Biochemist: The target is a GrpB-like predicted nucleotidyltransferase (UPF0157 family) from the Terrabacteria group.

Target sequence: MIVPAEVVDYDPRWPSWFAELHARLTPYLVGIPHRIEHVGSTAVPGLAAKPIIDIDIVVPTADLVPAAIARLATAGYRHEGDQGIPGREAFALPPEPLHYHHLYVVVEGNKAWRDHILLRDHLRADAADRERYAKRKRELAHLLTTDRTAYVSGKGALVEELIAKSGGSPTAGGQGRTGA

Starting minibinder sequence: LVKLFAKKFTKEQIEAMIATLKELWEAVLEMPGQGVGTGAAQFDPDESDDDEKEQKREAISNSIEFLREVLEEIEK

Predicted starting complex, target first:
Amino acid sequence: MIVPAEVVDYDPRWPSWFAELHARLTPYLVGIPHRIEHVGSTAVPGLAAKPIIDIDIVVPTADLVPAAIARLATAGYRHEGDQGIPGREAFALPPEPLHYHHLYVVVEGNKAWRDHILLRDHLRADAADRERYAKRKRELAHLLTTDRTAYVSGKGALVEELIAKSGGSPTAGGQGRTGA
Amino acid sequence: LVKLFAKKFTKEQIEAMIATLKELWEAVLEMPGQGVGTGAAQFDPDESDDDEKEQKREAISNSIEFLREVLEEIEK
């Protein structure tokens, strides 16, 4: 499995890649209240990004997280813990994924869910900040192969700023408006 | 480099290297992450310690494939 390591121009196929992954995940989660959200940079039309589909499985309450983990295990996802980010459970992919992706389980209303939704929605709505984020990623892109930690940390202050600028919390239930 | 390894190591030594690398391949997923949970980048779904882990597993798989080529050379 090849891990994407380049920042590329927005690919209009990314929404369809998410839709395919969504359809593959849905059968494993039948009976667990949930939503499946496209988050991260590939969820923002026009935003340059690594071609990695970022997926949140959003459950309404924390007591459902272990059930979601167990169901995803039957789909071949190995639980990796929260990776130091409370409330964001992460998973290693099964072999030969249809598209390389990140999979997270988050609880509606928690900080990780809020940060993901706020970042996405702000970048969808604000072209200037979308361009600032793309420019920052391209400035750092040479580090993806030589010092990935420096790439990740170099984006951090801007990401935090962008979340702070969004100004609101997503509604409970994840029913925020989507803009055109 | 395949031929050099085939001359330097026995079949049994190469097989033992492969077995150790397969164990390492499995163990990488259990290692703690090193990057995304620190600093200001923690809010961004674009970044996951799984990317670093998968890069390590890919490198291990390439080494296993190289050693399988060495086994083929030994078996000539």
């Amino acid at each position: 499995m090849i891990v994407p390591a380049e920042v590329v121009d927005y690919d209009p196929r990314w929404p369809s890649w998410f839709a395919e992954l969504h359809a593959r995940l849905t059968p494993y989660l039948v009976g667990i209240p949930h939503r499946i959200e496209h988050v991260g940079s590939t969820a923002v039309p026009g935003l340059a990004a690594k071609p990695i589909i970022d997926i949140d499985i959003v459950v309404p309450t924390a007591d459902l997280v272990p059930a979601a983990i167990a169901r995803l295990a039957t789909a071949g996802y190995r639980h990796e813990g929260d990776q130091g980010i409370p409330g964001r459970e992460a998973f290693a992919l099964p072999p030969e994924p249809l598209h390389y992706h990140h999979l997270y389980v988050v609880v509606e209303g928690n900080k990780a869910w809020r940060d993901h939704i706020l970042l996405r929605d702000h970048l969808r709505a604000d072209a200037a900040d979308r361009e600032r984020y793309a420019k920052r990623k391209r400035e750092l892109a040479h580090l993806l192969t030589t010092d990935r930690t420096a790439y990740v940390s170099g984006k951090g202050a801007l990401v935090e700023e962008l979340i702070a600028k969004s100004g609101g919390s997503p509604t409970a239930g994840g029913q925020g408006r989507t803009g055109a | 480099l395949v031929k050099l390894f085939a001359k330097k190591f026995t079949k049994e030594q190469i097989e033992a290297m492969i077995a150790t690398l397969k164990e390492l391949w499995e163990a990488v997923l259990e290692m703690p992450g090193q990057g995304v949970g620190t600093g200001a980048a923690q809010f961004d779904p674009d970044e996951s310690d799984d990317d670093e882990k998968e890069q390590k597993r890919e490198a291990i798989s390439n080494s296993i494939e190289f050693l399988r080529e060495v086994l083929e050379e030994i078996e000539k």

Structural biologist: Every structure and outcome here is a computed prediction, with no laboratory measurement behind it.

Biochemist: What does the binder swap E47→W do in the first round?

Structural biologist: It is predicted to diminish binding. This loop glutamate forms salt bridges with the target's K50, R148 and K155, and the tryptophan variant cannot be placed reliably. A bulky, neutral ring probably suits that positive pocket poorly.

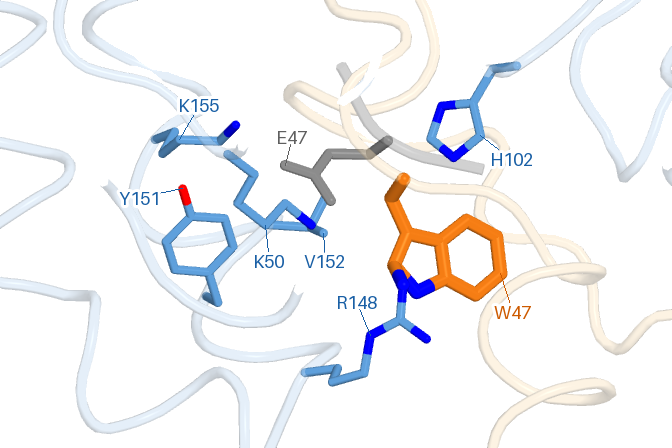
E47→W, with the old side chain gray, the new one orange, and target residues including K50, R148 and K155 blue. Here and below, any dashes link polar atoms that lie close in one sampled model; the description keeps to bonds found in a majority of the models.

Biochemist: And L29→Y, in helix 2?

Structural biologist: Predicted binding is unchanged. Leucine rests against the target's R78 and A92, tyrosine against E80 and A92, so this looks like an even trade. The start remains our baseline, the design to beat.

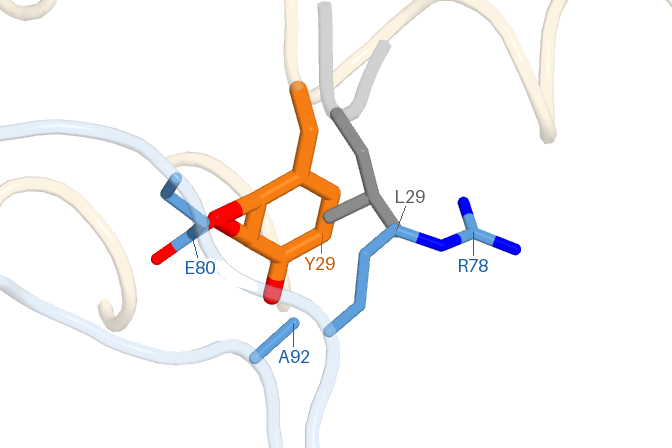
L29→Y beside target R78, E80 and A92.

Biochemist: What about E54→K, in helix 3?

Structural biologist: Predicted affinity is lower, and the binder's placement becomes uncertain. Charge reversal may be responsible, though the glutamate's contact with target M1 doesn't explain it.

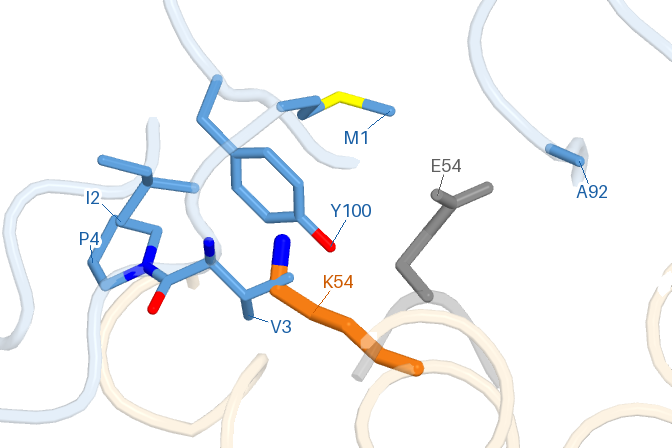
E54→K laid onto the earlier pose, near target M1, V3 and Y100.

Biochemist: How does G37→L fare?

Structural biologist: Predicted affinity holds level. The loop glycine only grazes target Q83, G84 and I85. Leucine settles against Q83 and I85, but losses elsewhere may offset that, so glycine stays.

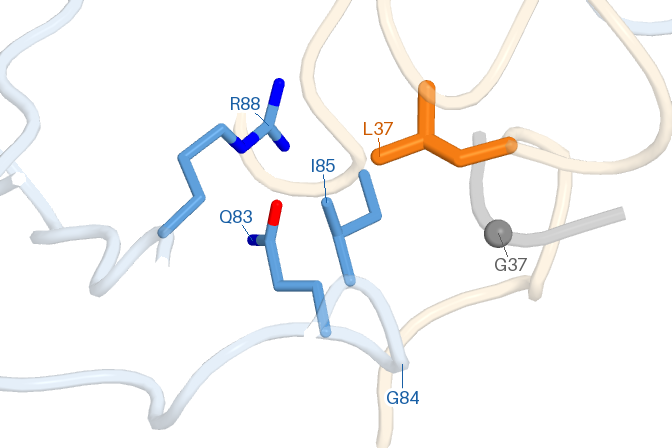
G37→L with target Q83, G84 and I85.

Biochemist: Suppose A41→S, P45→L and D50→A come together?

Structural biologist: They are predicted to destabilize the complex, leaving no dependable arrangement. In the baseline loop, A41 touches target V152, D50 hydrogen-bonds to target Q83, and P45 nestles among the target's V39, G40, D54 and H116. Leucine might crowd that niche, but no swap can be blamed individually.

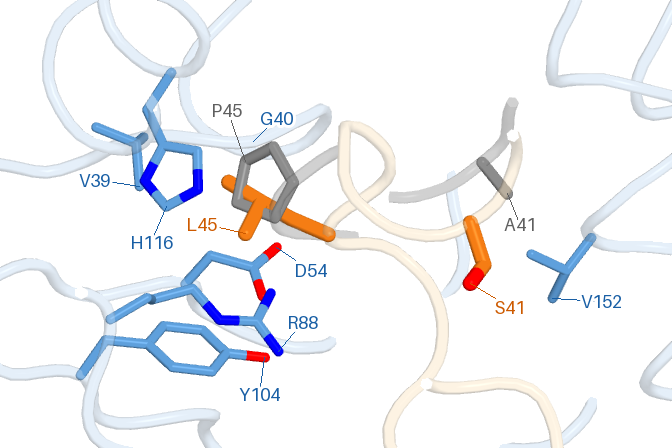
P45→L and A41→S among target V39, D54, H116 and V152.

Biochemist: What happens with E47→D?

Structural biologist: Predicted binding is weaker, with no trustworthy placement. Aspartate keeps the charge but is one carbon shorter, suggesting that reach toward the target's K50, R148 and K155 matters too.

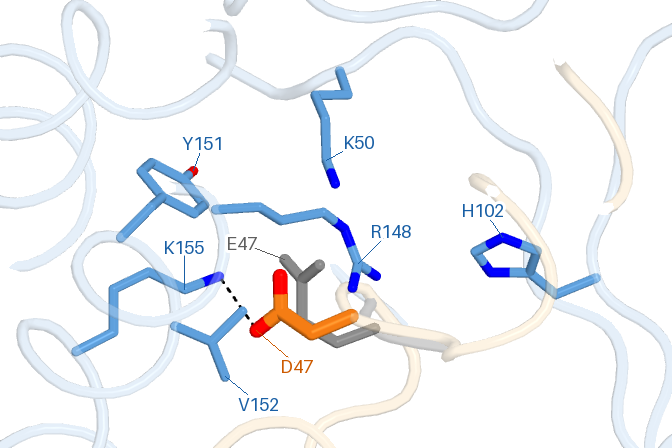
E47→D beside target K50, R148 and K155.

Biochemist: And D51→P, at the start of helix 3?

Structural biologist: It is predicted to boost binding greatly, and becomes the baseline. Aspartate has salt bridges to target K50 and R148 and hydrogen bonds to Y100 and H102. Proline instead lies against target R148, T149 and V152. The binder shifts, its K22 pairing with target E96 and its W25 hydrogen-bonding to the backbone of target L93. Proline often suits a helix's first turn, and its rigidity may favor this new seating.

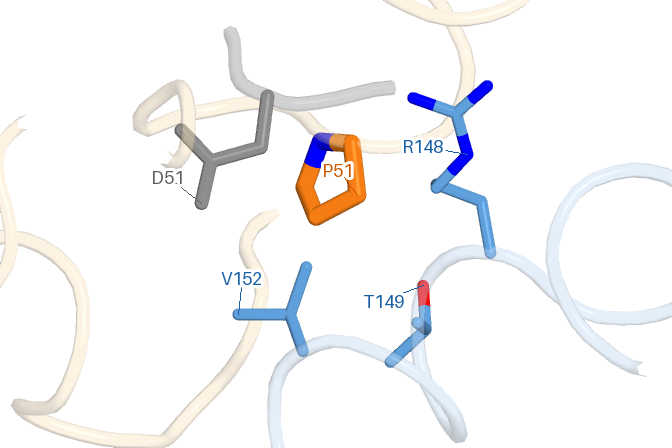
D51→P near target R148, T149 and V152, with the old binder laid onto the new pose.

Biochemist: What of K22→V, E52→K and I64→V in one round?

Structural biologist: Predicted affinity is far lower, and the model cannot settle on a complex. In the baseline, binder K22 and I64 both meet target E96, while binder E52 hydrogen-bonds to target R148 and T149, close to D147. Both patches may suffer, but the effects can't be separated.

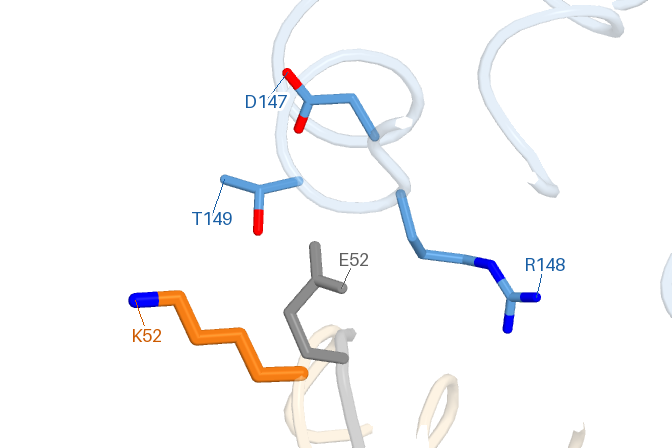
E52→K with target D147, R148 and T149.

Biochemist: How about A59→F?

Structural biologist: Predicted binding stays about the same. This helix 3 alanine only brushes target I2 and V3, and the larger ring finds no lasting partner, so it isn't kept.

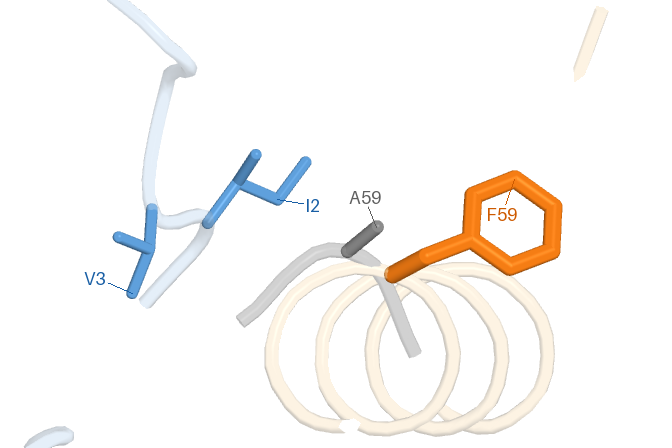
A59→F near target I2 and V3.

Biochemist: And Q42→G, in the loop?

Structural biologist: That leaves predicted affinity essentially unchanged. Both residues merely skim the target around I85, so there seems little to lose. Glutamine stays.

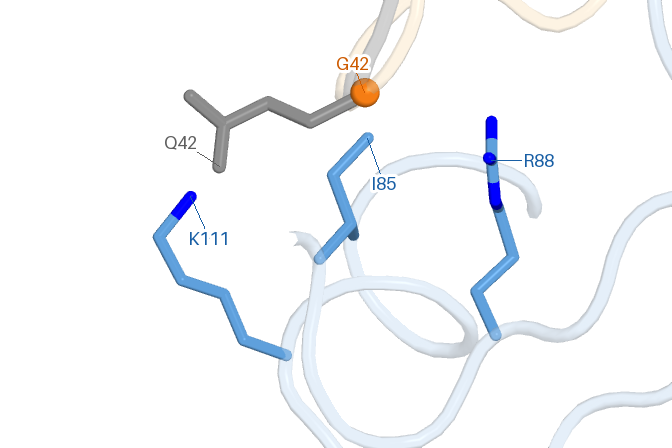
Q42→G with target I85, R88 and K111.

Biochemist: What does E54→L do?

Structural biologist: Predicted binding is reduced. In this baseline, the glutamate hydrogen-bonds to target Y100 and H102. Leucine touches target P4 and Y100, but its side chain cannot make those bonds, and the binder shifts. The site appears to prefer a hydrogen-bond acceptor.

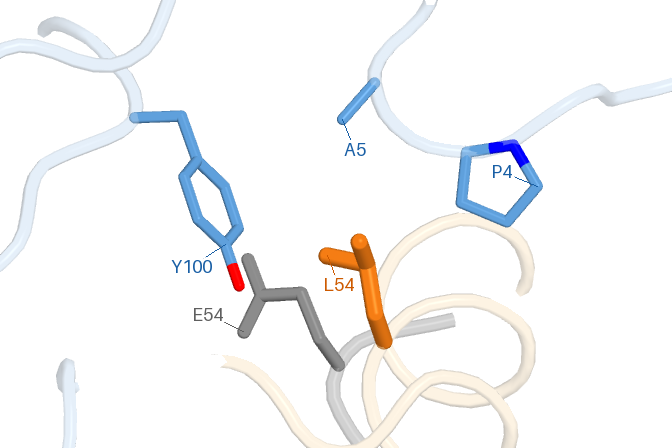
E54→L near target P4, A5 and Y100, with the old binder laid onto the new pose.

Biochemist: And K22→Y, F43→Y and E54→D together?

Structural biologist: The combination is predicted to diminish binding. Binder Y22 has a hydrogen bond to target E96 in place of a salt bridge, and Y43 exchanges target V159 for D115. Binder D54 still bonds to target Y100 and H102. Elsewhere, binder W25 loses its hold on target L93 and Y100. Any of these changes could contribute.

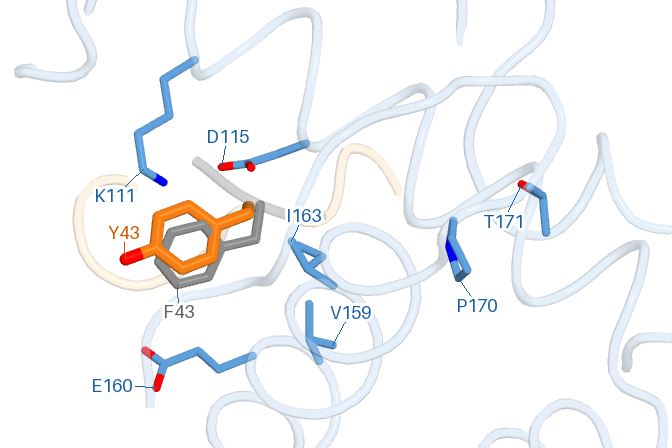
F43→Y among target D115, V159, E160 and I163.

Biochemist: How does R57→K compare, in helix 3?

Structural biologist: Predicted binding is weaker. Both residues form a salt bridge with target E80, so the local contacts don't explain it. Binder D46 does lose its bridge to target K155, possibly an indirect effect.

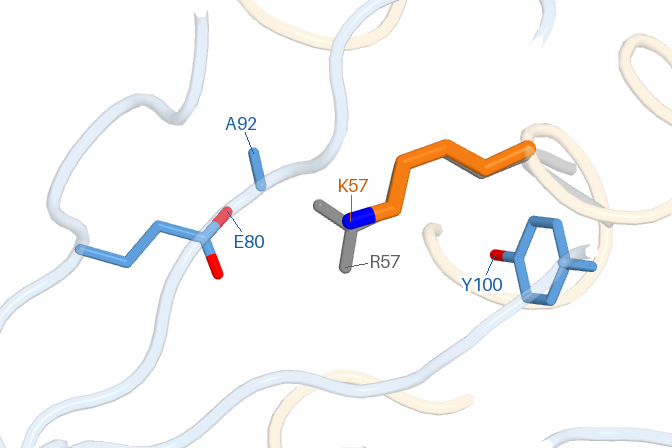
R57→K beside target E80, A92 and Y100.

Biochemist: What about S61→V, a turn further along?

Structural biologist: Predicted affinity is higher, making this the baseline. Serine touches only target Y100, whereas valine also reaches P95 and P97. Its branched, nonpolar side chain probably fits those rings better. Binder E58 and N62 also gain contacts with target V3 and I2, respectively.

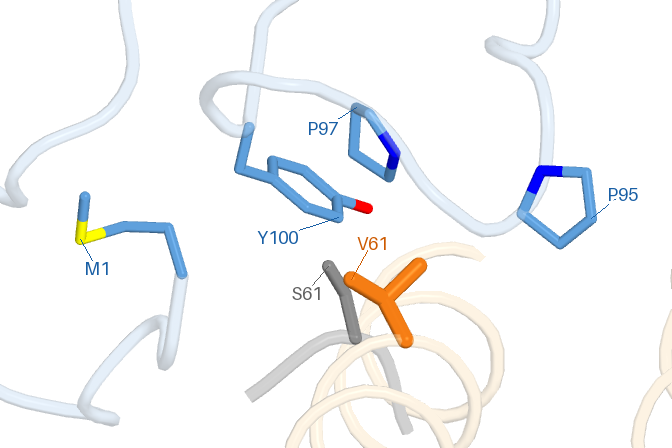
S61→V with target P95, P97 and Y100.

Biochemist: And a round of G33→I, F43→L and E65→A?

Structural biologist: Together they are predicted to stabilize the complex, and all three carry forward. In the loop, I33 reaches target E80 and Q83, where glycine has no stable contact. L43 retains target I163 but gives up V159 and E160, while A65, in helix 3, keeps only a contact with target M1. The added surface at I33 may help, but no variant isolates it.

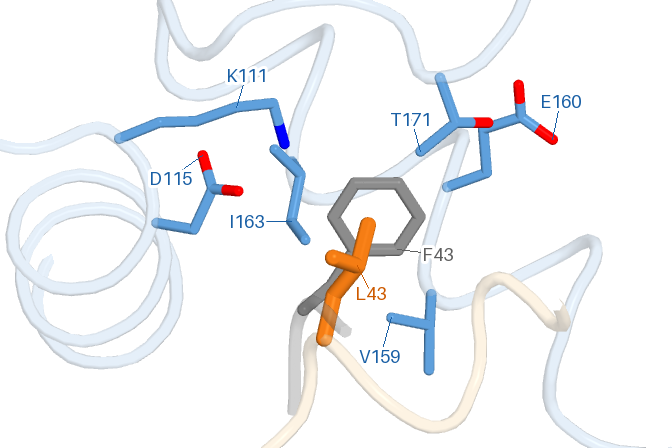
F43→L among target V159, E160 and I163.

Biochemist: What comes of I64→G?

Structural biologist: Predicted binding is much weaker. Isoleucine leans on target E96, and glycine loses that contact, while binder L29 and R57 part from target A92. Glycine's flexibility may also loosen helix 3.

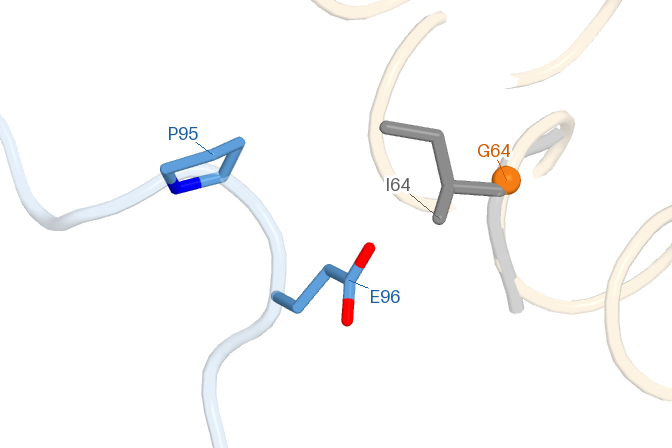
I64→G beside target P95 and E96.

Biochemist: And Q42→G on this baseline?

Structural biologist: Predicted binding is again unchanged. Glutamine now touches target I85 and hydrogen-bonds to the backbone of target Q83. Glycine makes only glancing contact, so those interactions seem dispensable. The baseline stands.

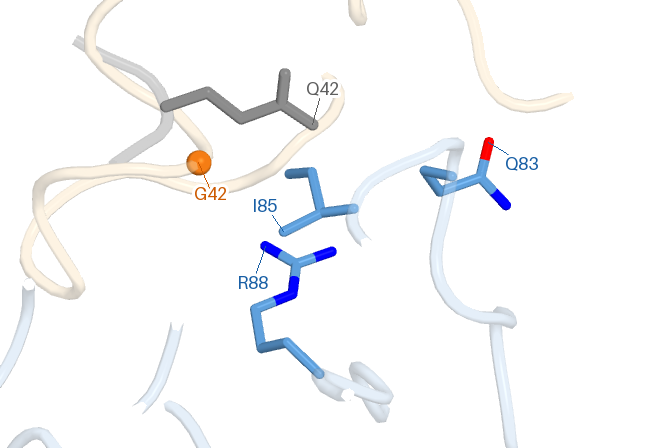
Q42→G near target Q83, I85 and R88.

Biochemist: Which design ranks highest overall?

Structural biologist: The one carrying G33→I, F43→L, D51→P, S61→V and E65→A. Its predicted binding is far stronger than the start's, and its interface is modelled with confidence.

Its sequence: LVKLFAKKFTKEQIEAMIATLKELWEAVLEMPIQGVGTGAAQLDPDESDDPEKEQKREAIVNSIAFLREVLEEIEK

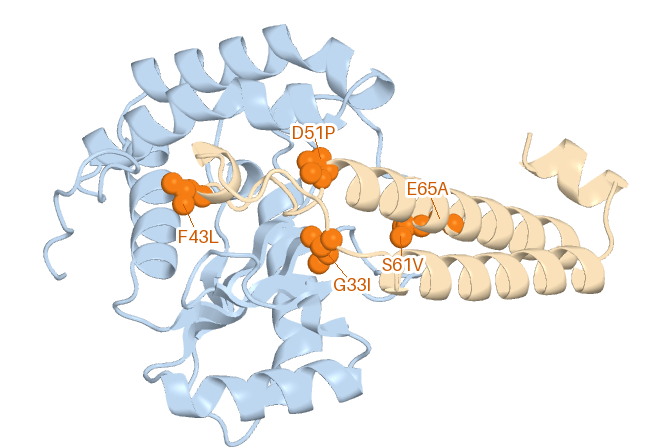
The whole final complex, with the target pale blue, the binder pale orange, and side chains that differ from the start as orange spheres.

Biochemist: So what does this target want from a binder?

Structural biologist: The predictions favor an acidic loop, with binder D44, D46 and E47 facing the target's lysines K50, K137 and K155, and binder P45 tucked alongside. Position 47 seems to need glutamate's length as well as its charge.

Along helix 3, they favor proline at 51, glutamate at 54 for target Y100 and H102, and arginine at 57 by target E80. Valine at 61 and isoleucine at 64 supply nonpolar bulk against the target's P95–P97 loop, where binder K22 adds a salt bridge. Binder I33, L43 and A65 are supported only as a set.

The predictions argue against tryptophan or aspartate at 47, lysine or leucine at 54, lysine at 57 and especially glycine at 64. Extra bulk at 29, 37 or 59 brings no predicted gain, and position 42 tolerates losing its side chain.